Scientist: What surface of the target does the binder cover? The target is the UPF0235 protein Lisr_2582 from Legionellales, possibly just one domain of it, and the binder is a nanobody.

Target sequence: MSSQADNDWYKILTDGIELFLYIKPGSKKNEIIGLHAGKLKIKVNSPPQEGKANKVLIKFLSSKCNIPRSRFILRKGENSRIKTLFIHCEPRQIFSALKKDLLNL

Starting nanobody: EVQLVESGGGVVQPGGSLRLSCAASGSISSRYLTAWYRQAPGKQRELVALITRGGSPNSADSVKGRFTISRVNAKDTVYLQMNSLRPEDTALYYCYMFQARIGDFDEYWGQGTLVTVSS

Co-folded model of the target and the binder:
Amino acid sequence: MSSQADNDWYKILTDGIELFLYIKPGSKKNEIIGLHAGKLKIKVNSPPQEGKANKVLIKFLSSKCNIPRSRFILRKGENSRIKTLFIHCEPRQIFSALKKDLLNL
Amino acid sequence: EVQLVESGGGVVQPGGSLRLSCAASGSISSRYLTAWYRQAPGKQRELVALITRGGSPNSADSVKGRFTISRVNAKDTVYLQMNSLRPEDTALYYCYMFQARIGDFDEYWGQGTLVTVSS
Repeated sequence: MSSQADNDWYKILTDGIELFLYIKPGSKKNEIIGLHAGKLKIKVNSPPQEGKANKVLIKFLSSKCNIPRSRFILRKGENSRIKTLFIHCEPRQIFSALKKDLLNL
Repeated sequence: EVQLVESGGGVVQPGGSLRLSCAASGSISSRYLTAWYRQAPGKQRELVALITRGGSPNSADSVKGRFTISRVNAKDTVYLQMNSLRPEDTALYYCYMFQARIGDFDEYWGQGTLVTVSS
């Protein structure tokens, strides 16, 4: 049974982690910049055209977390700024990779 | 500071049962995601089961139906009930508590409790 007390921007599963993201395209660089309505807000260096921001986002997180792109599954929000991204990994791998960014906000 | 103390490991025959306990100091288990990990010799540490802050349990596919995680908030204790144990379940079992928020990142590991499944 799920609870409203669970975290807003991620959900840990036994086979991976879902991230709940708010994507801002059209930026000069790729950067995690905070929260937007409880979702992890990420600027991406991509035009706002559909599909392009998704590729840039996955490439950014794949490189940052050192996880192959094939492990990333866009579950919701293909044509939306609000996205649910599943990553097939040991979940601590994501938190270790993002720790510095999260602490610097 | 949070300290995690695991107990309940031991030697058991295949098909047997054990219950692992993870006692946390500081009355925090309901504010953290809690998980059990295990590490067998020569293998990477793997997630076995988790329970969210809200109390939603989940078990890895490799142990689903056999292992059940639960939490008793009044005791600040999380349990792993292990049934139908197999030799491949032999490992050091670790309790892990975790939260990540913007600007605040905590993780705690126990020292582990050994489970040996052999005839």

Colleague: It covers a strand near the target's N terminus, from Y10 to L13, the loop at T14, and a helical face near the C terminus that includes R92, F95, K99 and L102. Numbering runs sequentially along each chain, without an antibody scheme. All structures and binding outcomes here come from computation, not measurement.

Scientist: The first step is L33P, in the nanobody's CDR1, where leucine rests against the target's I12. What happens?

Colleague: Predicted stability is about the same, so the starting design remains the parent sequence. Proline makes no steady contact with the target, which suggests that the leucine's contact is worth little.

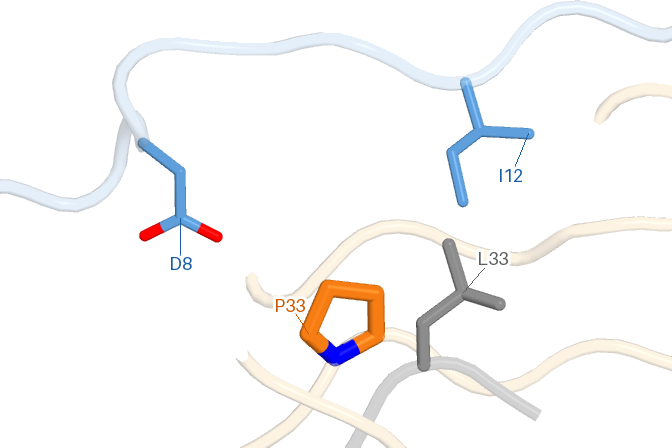
L33P near the target's D8 and I12, with the old side chain gray, the new one orange and target residues blue. Each close-up shows one of several predicted models, with close polar atoms joined by dashes; some don't hold up in repeat predictions, and the text doesn't count them.

Scientist: What about T52R with F105D? T52, in CDR2, has no lasting target contact, while F105, in CDR3, lies against the target's F95 and K99.

Colleague: The pair is predicted to destabilize the complex greatly and is dropped. No reliable binding pose emerges, so the new contacts are unknown. Replacing an aromatic ring with a charge beside the target's F95 could be costly, but the bulky arginine may also be responsible.

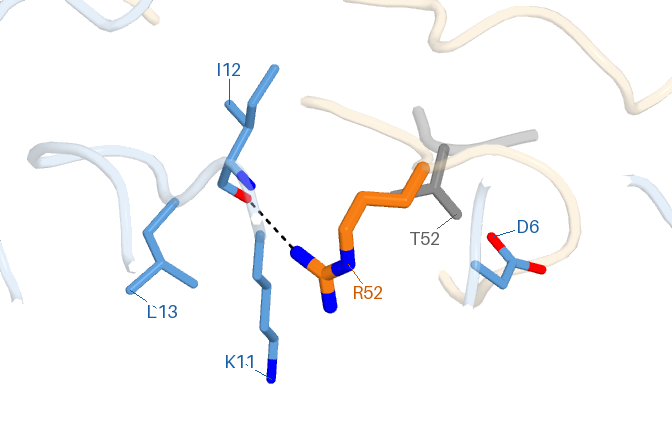
T52R with the target's D6, K11, I12 and L13.

Scientist: Back at the leucine that touches the target's I12, how does L33N fare?

Colleague: It is predicted to stabilize the complex greatly, and it enters the parent sequence. Asparagine hydrogen-bonds to the target's Y10, and the nanobody's N58 gains hydrogen bonds to the target's T14, including its backbone. A small polar residue here may let the nanobody settle better along the whole strand.

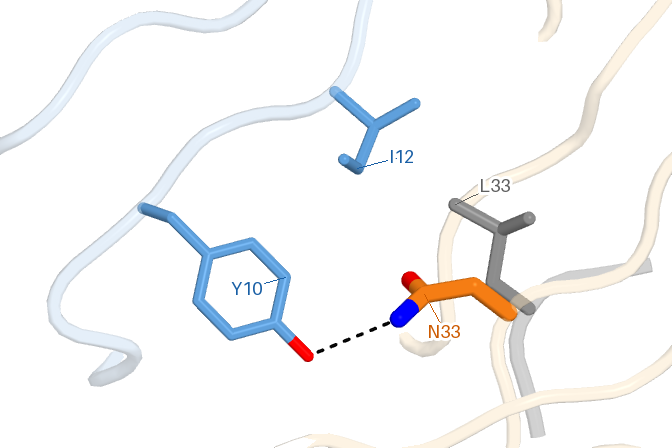
L33N with the target's Y10 and I12.

Scientist: G103 in CDR3 makes a backbone-to-backbone hydrogen bond with the target's L102. What does G103L do?

Colleague: A large destabilization is predicted, so glycine stays. The leucine keeps that bond and packs against the target's L103 and L105. However, the nanobody's F105 loses contact with the target's L103, and its N58 loses the bond to the target's T14 backbone. The loop may need glycine's small size or backbone freedom to sit properly.

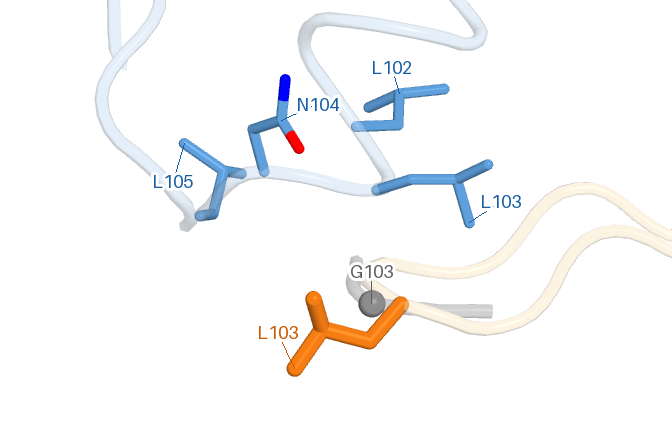
G103L with the target's L102, L103, N104 and L105.

Scientist: The next step combines N58D and D104R. N58, in CDR2, packs against and hydrogen-bonds to the target's T14, and D104, in CDR3, only grazes the target's L103.

Colleague: Together they are predicted to stabilize the complex, and both join the parent sequence. D58 keeps the interactions with T14, although it sits near the like charge of the target's D15. R104 just brushes the target's L102 and L103, and the nanobody's F105 loses its packing on L103. These contacts don't explain the gain, and neither mutation can be credited alone.

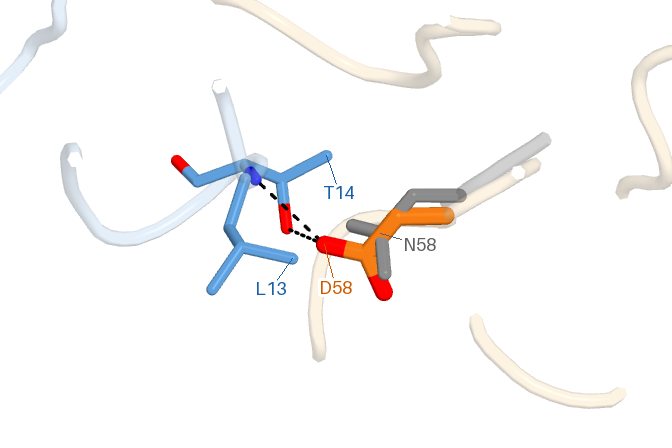
N58D with the target's L13 and T14.

Scientist: And S59Q with R104Y? The backbone of S59, in CDR2, hydrogen-bonds to the target's T14, while R104 makes only that glancing contact with the target's L102 and L103.

Colleague: The prediction is essentially unchanged, and neither is kept. Q59 loses the hydrogen bond and scarcely reaches T14, while Y104 is as peripheral as the arginine. Both positions seem tolerant, unless the effects cancel.

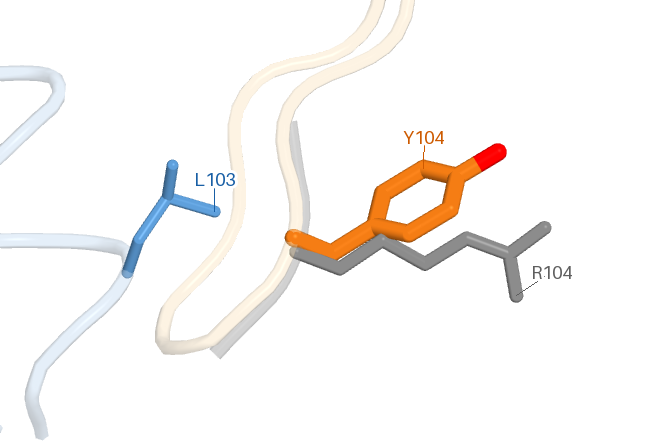
R104Y beside the target's L103.

Scientist: What does G103D do at the glycine whose backbone bonds to the target's L102?

Colleague: It is predicted to destabilize the complex and is set aside. The backbone bond disappears, and aspartate only skims the target's L102 and L103. A charge is a poor match for those leucines, but since a hydrophobic replacement also fares badly, the shared problem is probably the loss of glycine.

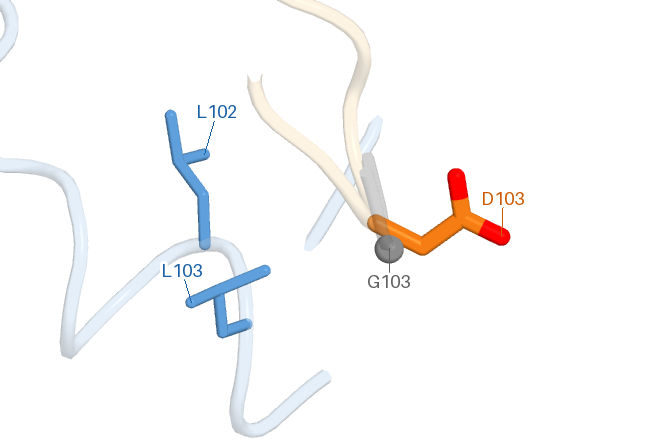
G103D with the target's L102 and L103.

Scientist: A100, in CDR3, packs against the target's Y10 and F95, and its backbone hydrogen-bonds to Y10. How about A100V?

Colleague: Predicted stability hardly moves, so the parent sequence keeps alanine. Valine preserves those contacts, and the nanobody's F105 regains the target's L103. Meanwhile, its N33 loses the bond to the target's Y10, and its I102 leaves the target's G34. The extra bulk seems to trade some contacts for others.

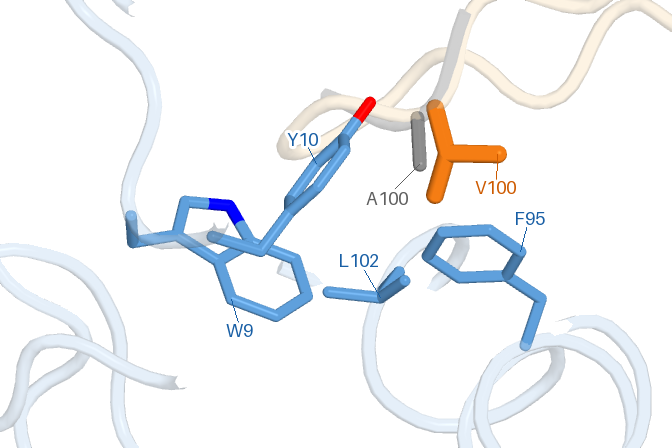
A100V with the target's W9, Y10, F95 and L102.

Scientist: Now take L50K with Y96F. L50, in CDR2, lies across the target's I12, L13 and T14, and Y96, in CDR3, rests on the target's R92.

Colleague: This step is predicted to destabilize the complex severely and is discarded. K50 hydrogen-bonds to the backbone of the target's I12 but loses L13, while F96 still packs on R92. The nanobody's A100 gains a backbone bond to the target's W9, but its L47 leaves the target's P91 and its D58 loses the bond to the T14 backbone. Burying lysine's charge against a largely hydrophobic patch is a plausible cause, though the missing tyrosine hydroxyl could matter too.

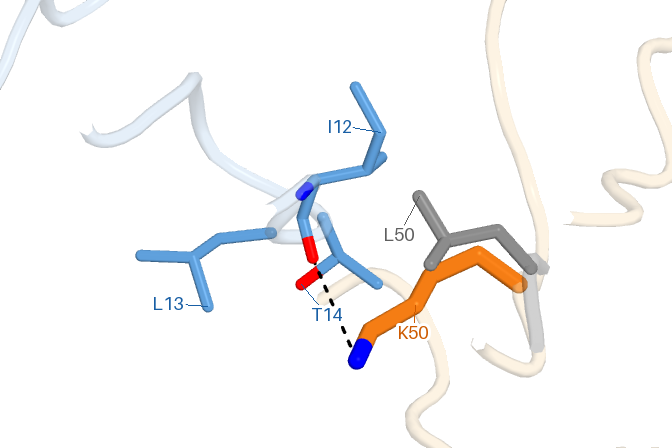
L50K with the target's I12, L13 and T14.

Scientist: In the parent sequence, N33 hydrogen-bonds to the target's Y10 and touches I12. What comes of N33P?

Colleague: Proline is predicted to destabilize the complex, so asparagine stays. It touches I12 but cannot supply the bond to Y10. The nanobody's S59 also loses its bond to the target's T14, and its I102 loses the target's G34. Proline roughly matches leucine yet falls short of asparagine, which suggests that the polar side chain offers something both lack.

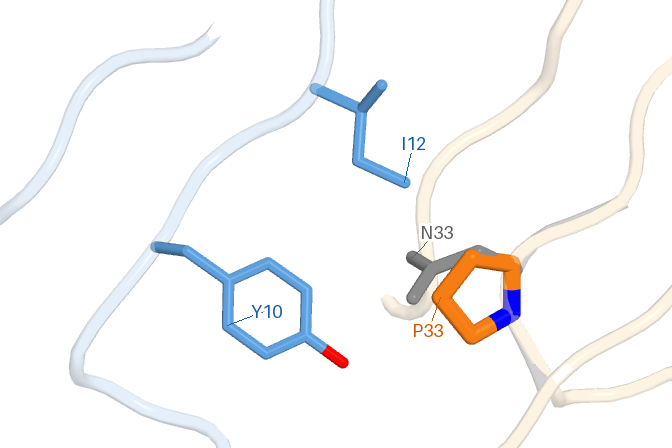
N33P with the target's Y10 and I12.

Scientist: What about Y96E alone, replacing the ring that lies against the target's R92?

Colleague: The complex is predicted to be strongly destabilized, and the mutation is dropped. E96 forms a salt bridge with R92, as does the nanobody's E107. But in the framework, Y37 loses its hydrogen bond and packing with the target's E90, and W109 loses R92. Aromatic packing around this arginine appears to be worth more than pairing its charge.

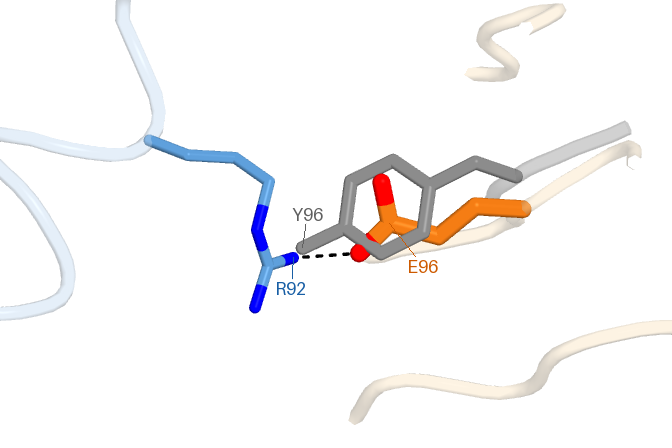
Y96E with the target's R92.

Scientist: How does A100I fare, at the alanine that contacts the target's Y10 and F95?

Colleague: It is predicted to be about neutral and isn't carried forward. Isoleucine keeps the backbone bond to Y10 and the packing on F95, but no longer packs on Y10. The gains and losses seen with valine recur, and the nanobody's L50 also loses the target's T14. Added size seems to buy nothing. Both variants lose N33's bond to the target's Y10 at no clear cost, so that bond may be only part of asparagine's advantage.

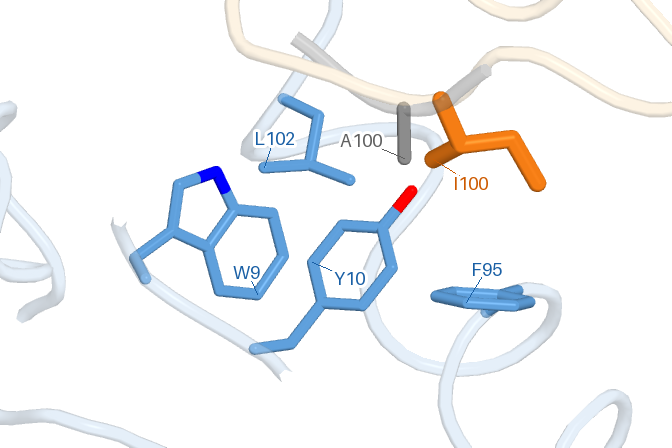
A100I with the target's W9, Y10, F95 and L102.

Scientist: And L50V, at the leucine spanning the target's I12, L13 and T14?

Colleague: Valine is predicted to stabilize the complex and becomes part of the parent sequence. It covers the same residues, and the nanobody's A100 gains a backbone hydrogen bond to the target's W9. A shorter hydrophobic side chain may fit more snugly, and valine's branching suits a strand backbone.

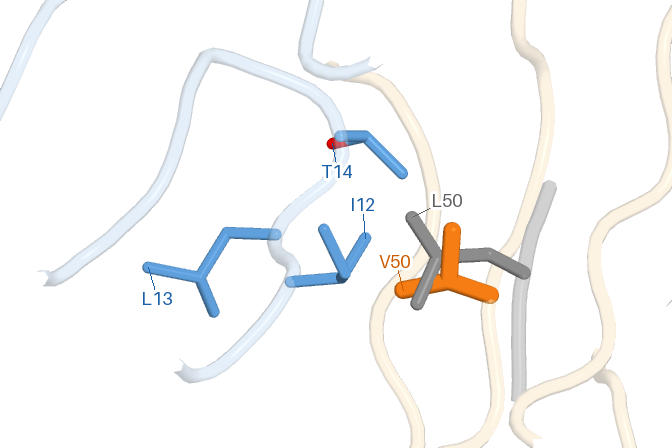
L50V with the target's I12, L13 and T14.

Scientist: E107, in CDR3, makes only slight contact with the target's R92 and K99. What is the effect of E107G?

Colleague: Destabilization is predicted, so glutamate is retained. Glycine has no steady target contact. The nanobody's Y37 gains a hydrogen bond to the target's R92, but its Q99 and A100 lose their bonds to the target's Y10 and W9, respectively. Glutamate may help through attraction to the nearby positive charges, or glycine may loosen the loop.

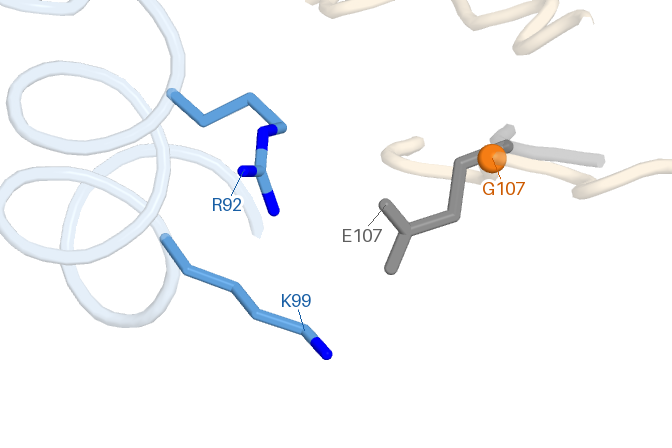
E107G with the target's R92 and K99.

Scientist: Q99, also in CDR3, hydrogen-bonds to the target's D8 and Y10. What happens with Q99Y?

Colleague: Predicted stability stays roughly level, and the parent sequence is unchanged. Tyrosine bonds to D8 but not Y10, and the nanobody's A100 loses its bond to the target's W9. Those lost bonds appear to be dispensable here.

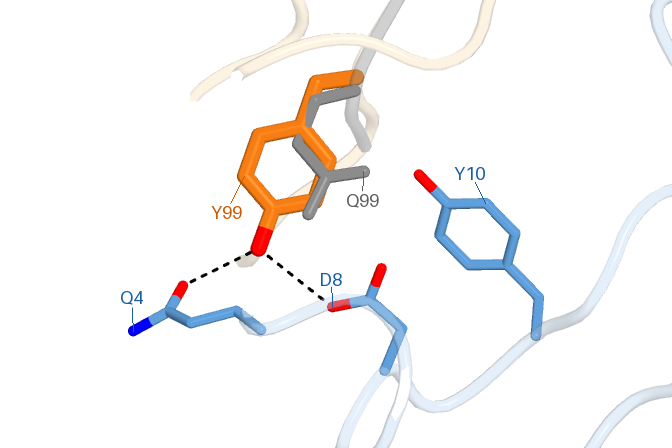
Q99Y with the target's Q4, D8 and Y10.

Scientist: What does V50P do, where valine lies on the target's I12, L13 and T14?

Colleague: It is predicted to destabilize the complex, so valine stays. Proline touches the same residues. The nanobody's T52 and G54 gain hydrogen bonds to the target's D6, and its Y37 gains one to R92, while its Q99 loses the bond to Y10. The contacts don't readily explain the decline, but proline lacks a backbone NH and may distort the nanobody's own strand.

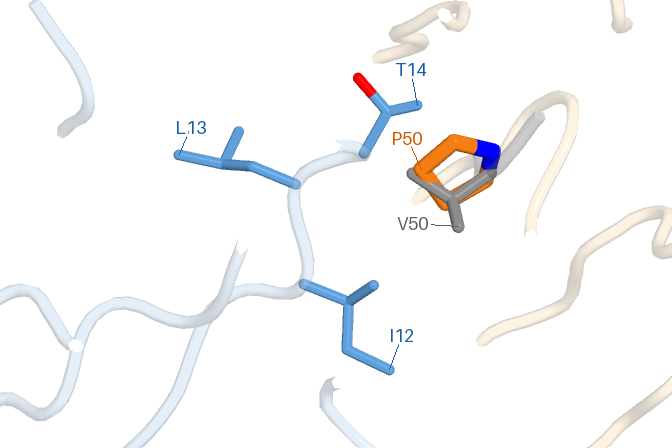
V50P with the target's I12, L13 and T14.

Scientist: S56, in CDR2, lightly touches the target's K11. How about S56A?

Colleague: No appreciable change is predicted, and it isn't kept. Alanine touches K11 just as lightly, so the hydroxyl probably contributes little. The nanobody's A100 again loses its bond to the target's W9, making that bond a doubtful explanation for the benefit of L50V.

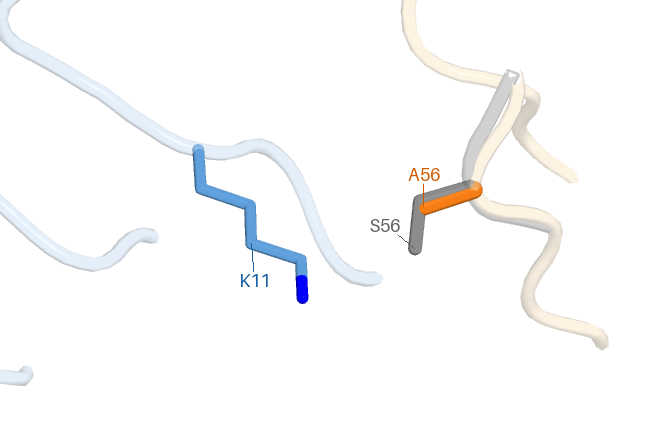
S56A beside the target's K11.

Scientist: Which design comes out best overall?

Colleague: The one carrying L33N, L50V, N58D and D104R. It is predicted to form a far more stable complex than the starting design, and its modelled interface is confident.

Final nanobody: EVQLVESGGGVVQPGGSLRLSCAASGSISSRYNTAWYRQAPGKQRELVAVITRGGSPDSADSVKGRFTISRVNAKDTVYLQMNSLRPEDTALYYCYMFQARIGRFDEYWGQGTLVTVSS

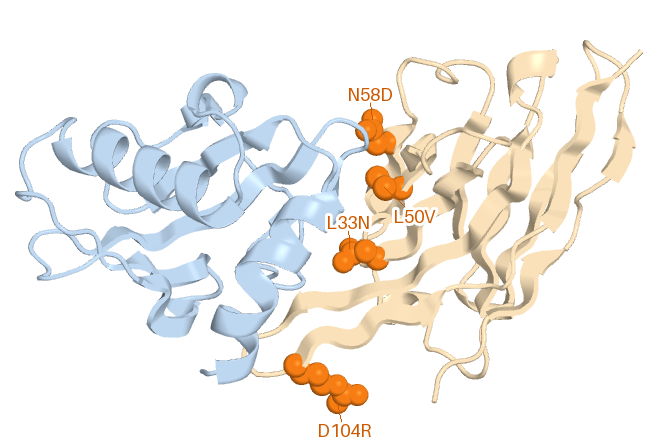
The whole final complex, with the target pale blue, the nanobody pale orange and the side chains that differ from the start as orange spheres.

Scientist: So what does this target want from a binder?

Colleague: Along the target's Y10 to T14, the predictions favor a small polar residue at nanobody position 33, a compact hydrophobic one such as valine at 50, and a hydrogen-bonding partner for T14 at 58. Alanine is enough at 100. Around the target's E90, R92 and F95, they favor keeping the nanobody's aromatic Y37, Y96, F98, F105 and W109, although only Y96 is changed on its own. They also favor glycine at 103, bonded to the target's L102 backbone, and glutamate at 107. Nanobody positions 56, 59, 99 and 104 look more forgiving.

The predictions argue against proline at 33 or 50, leucine or aspartate at 103, and swapping the ring at 96 for a salt bridge. Charges at 50 and 105 also look risky, though that evidence comes from paired mutations.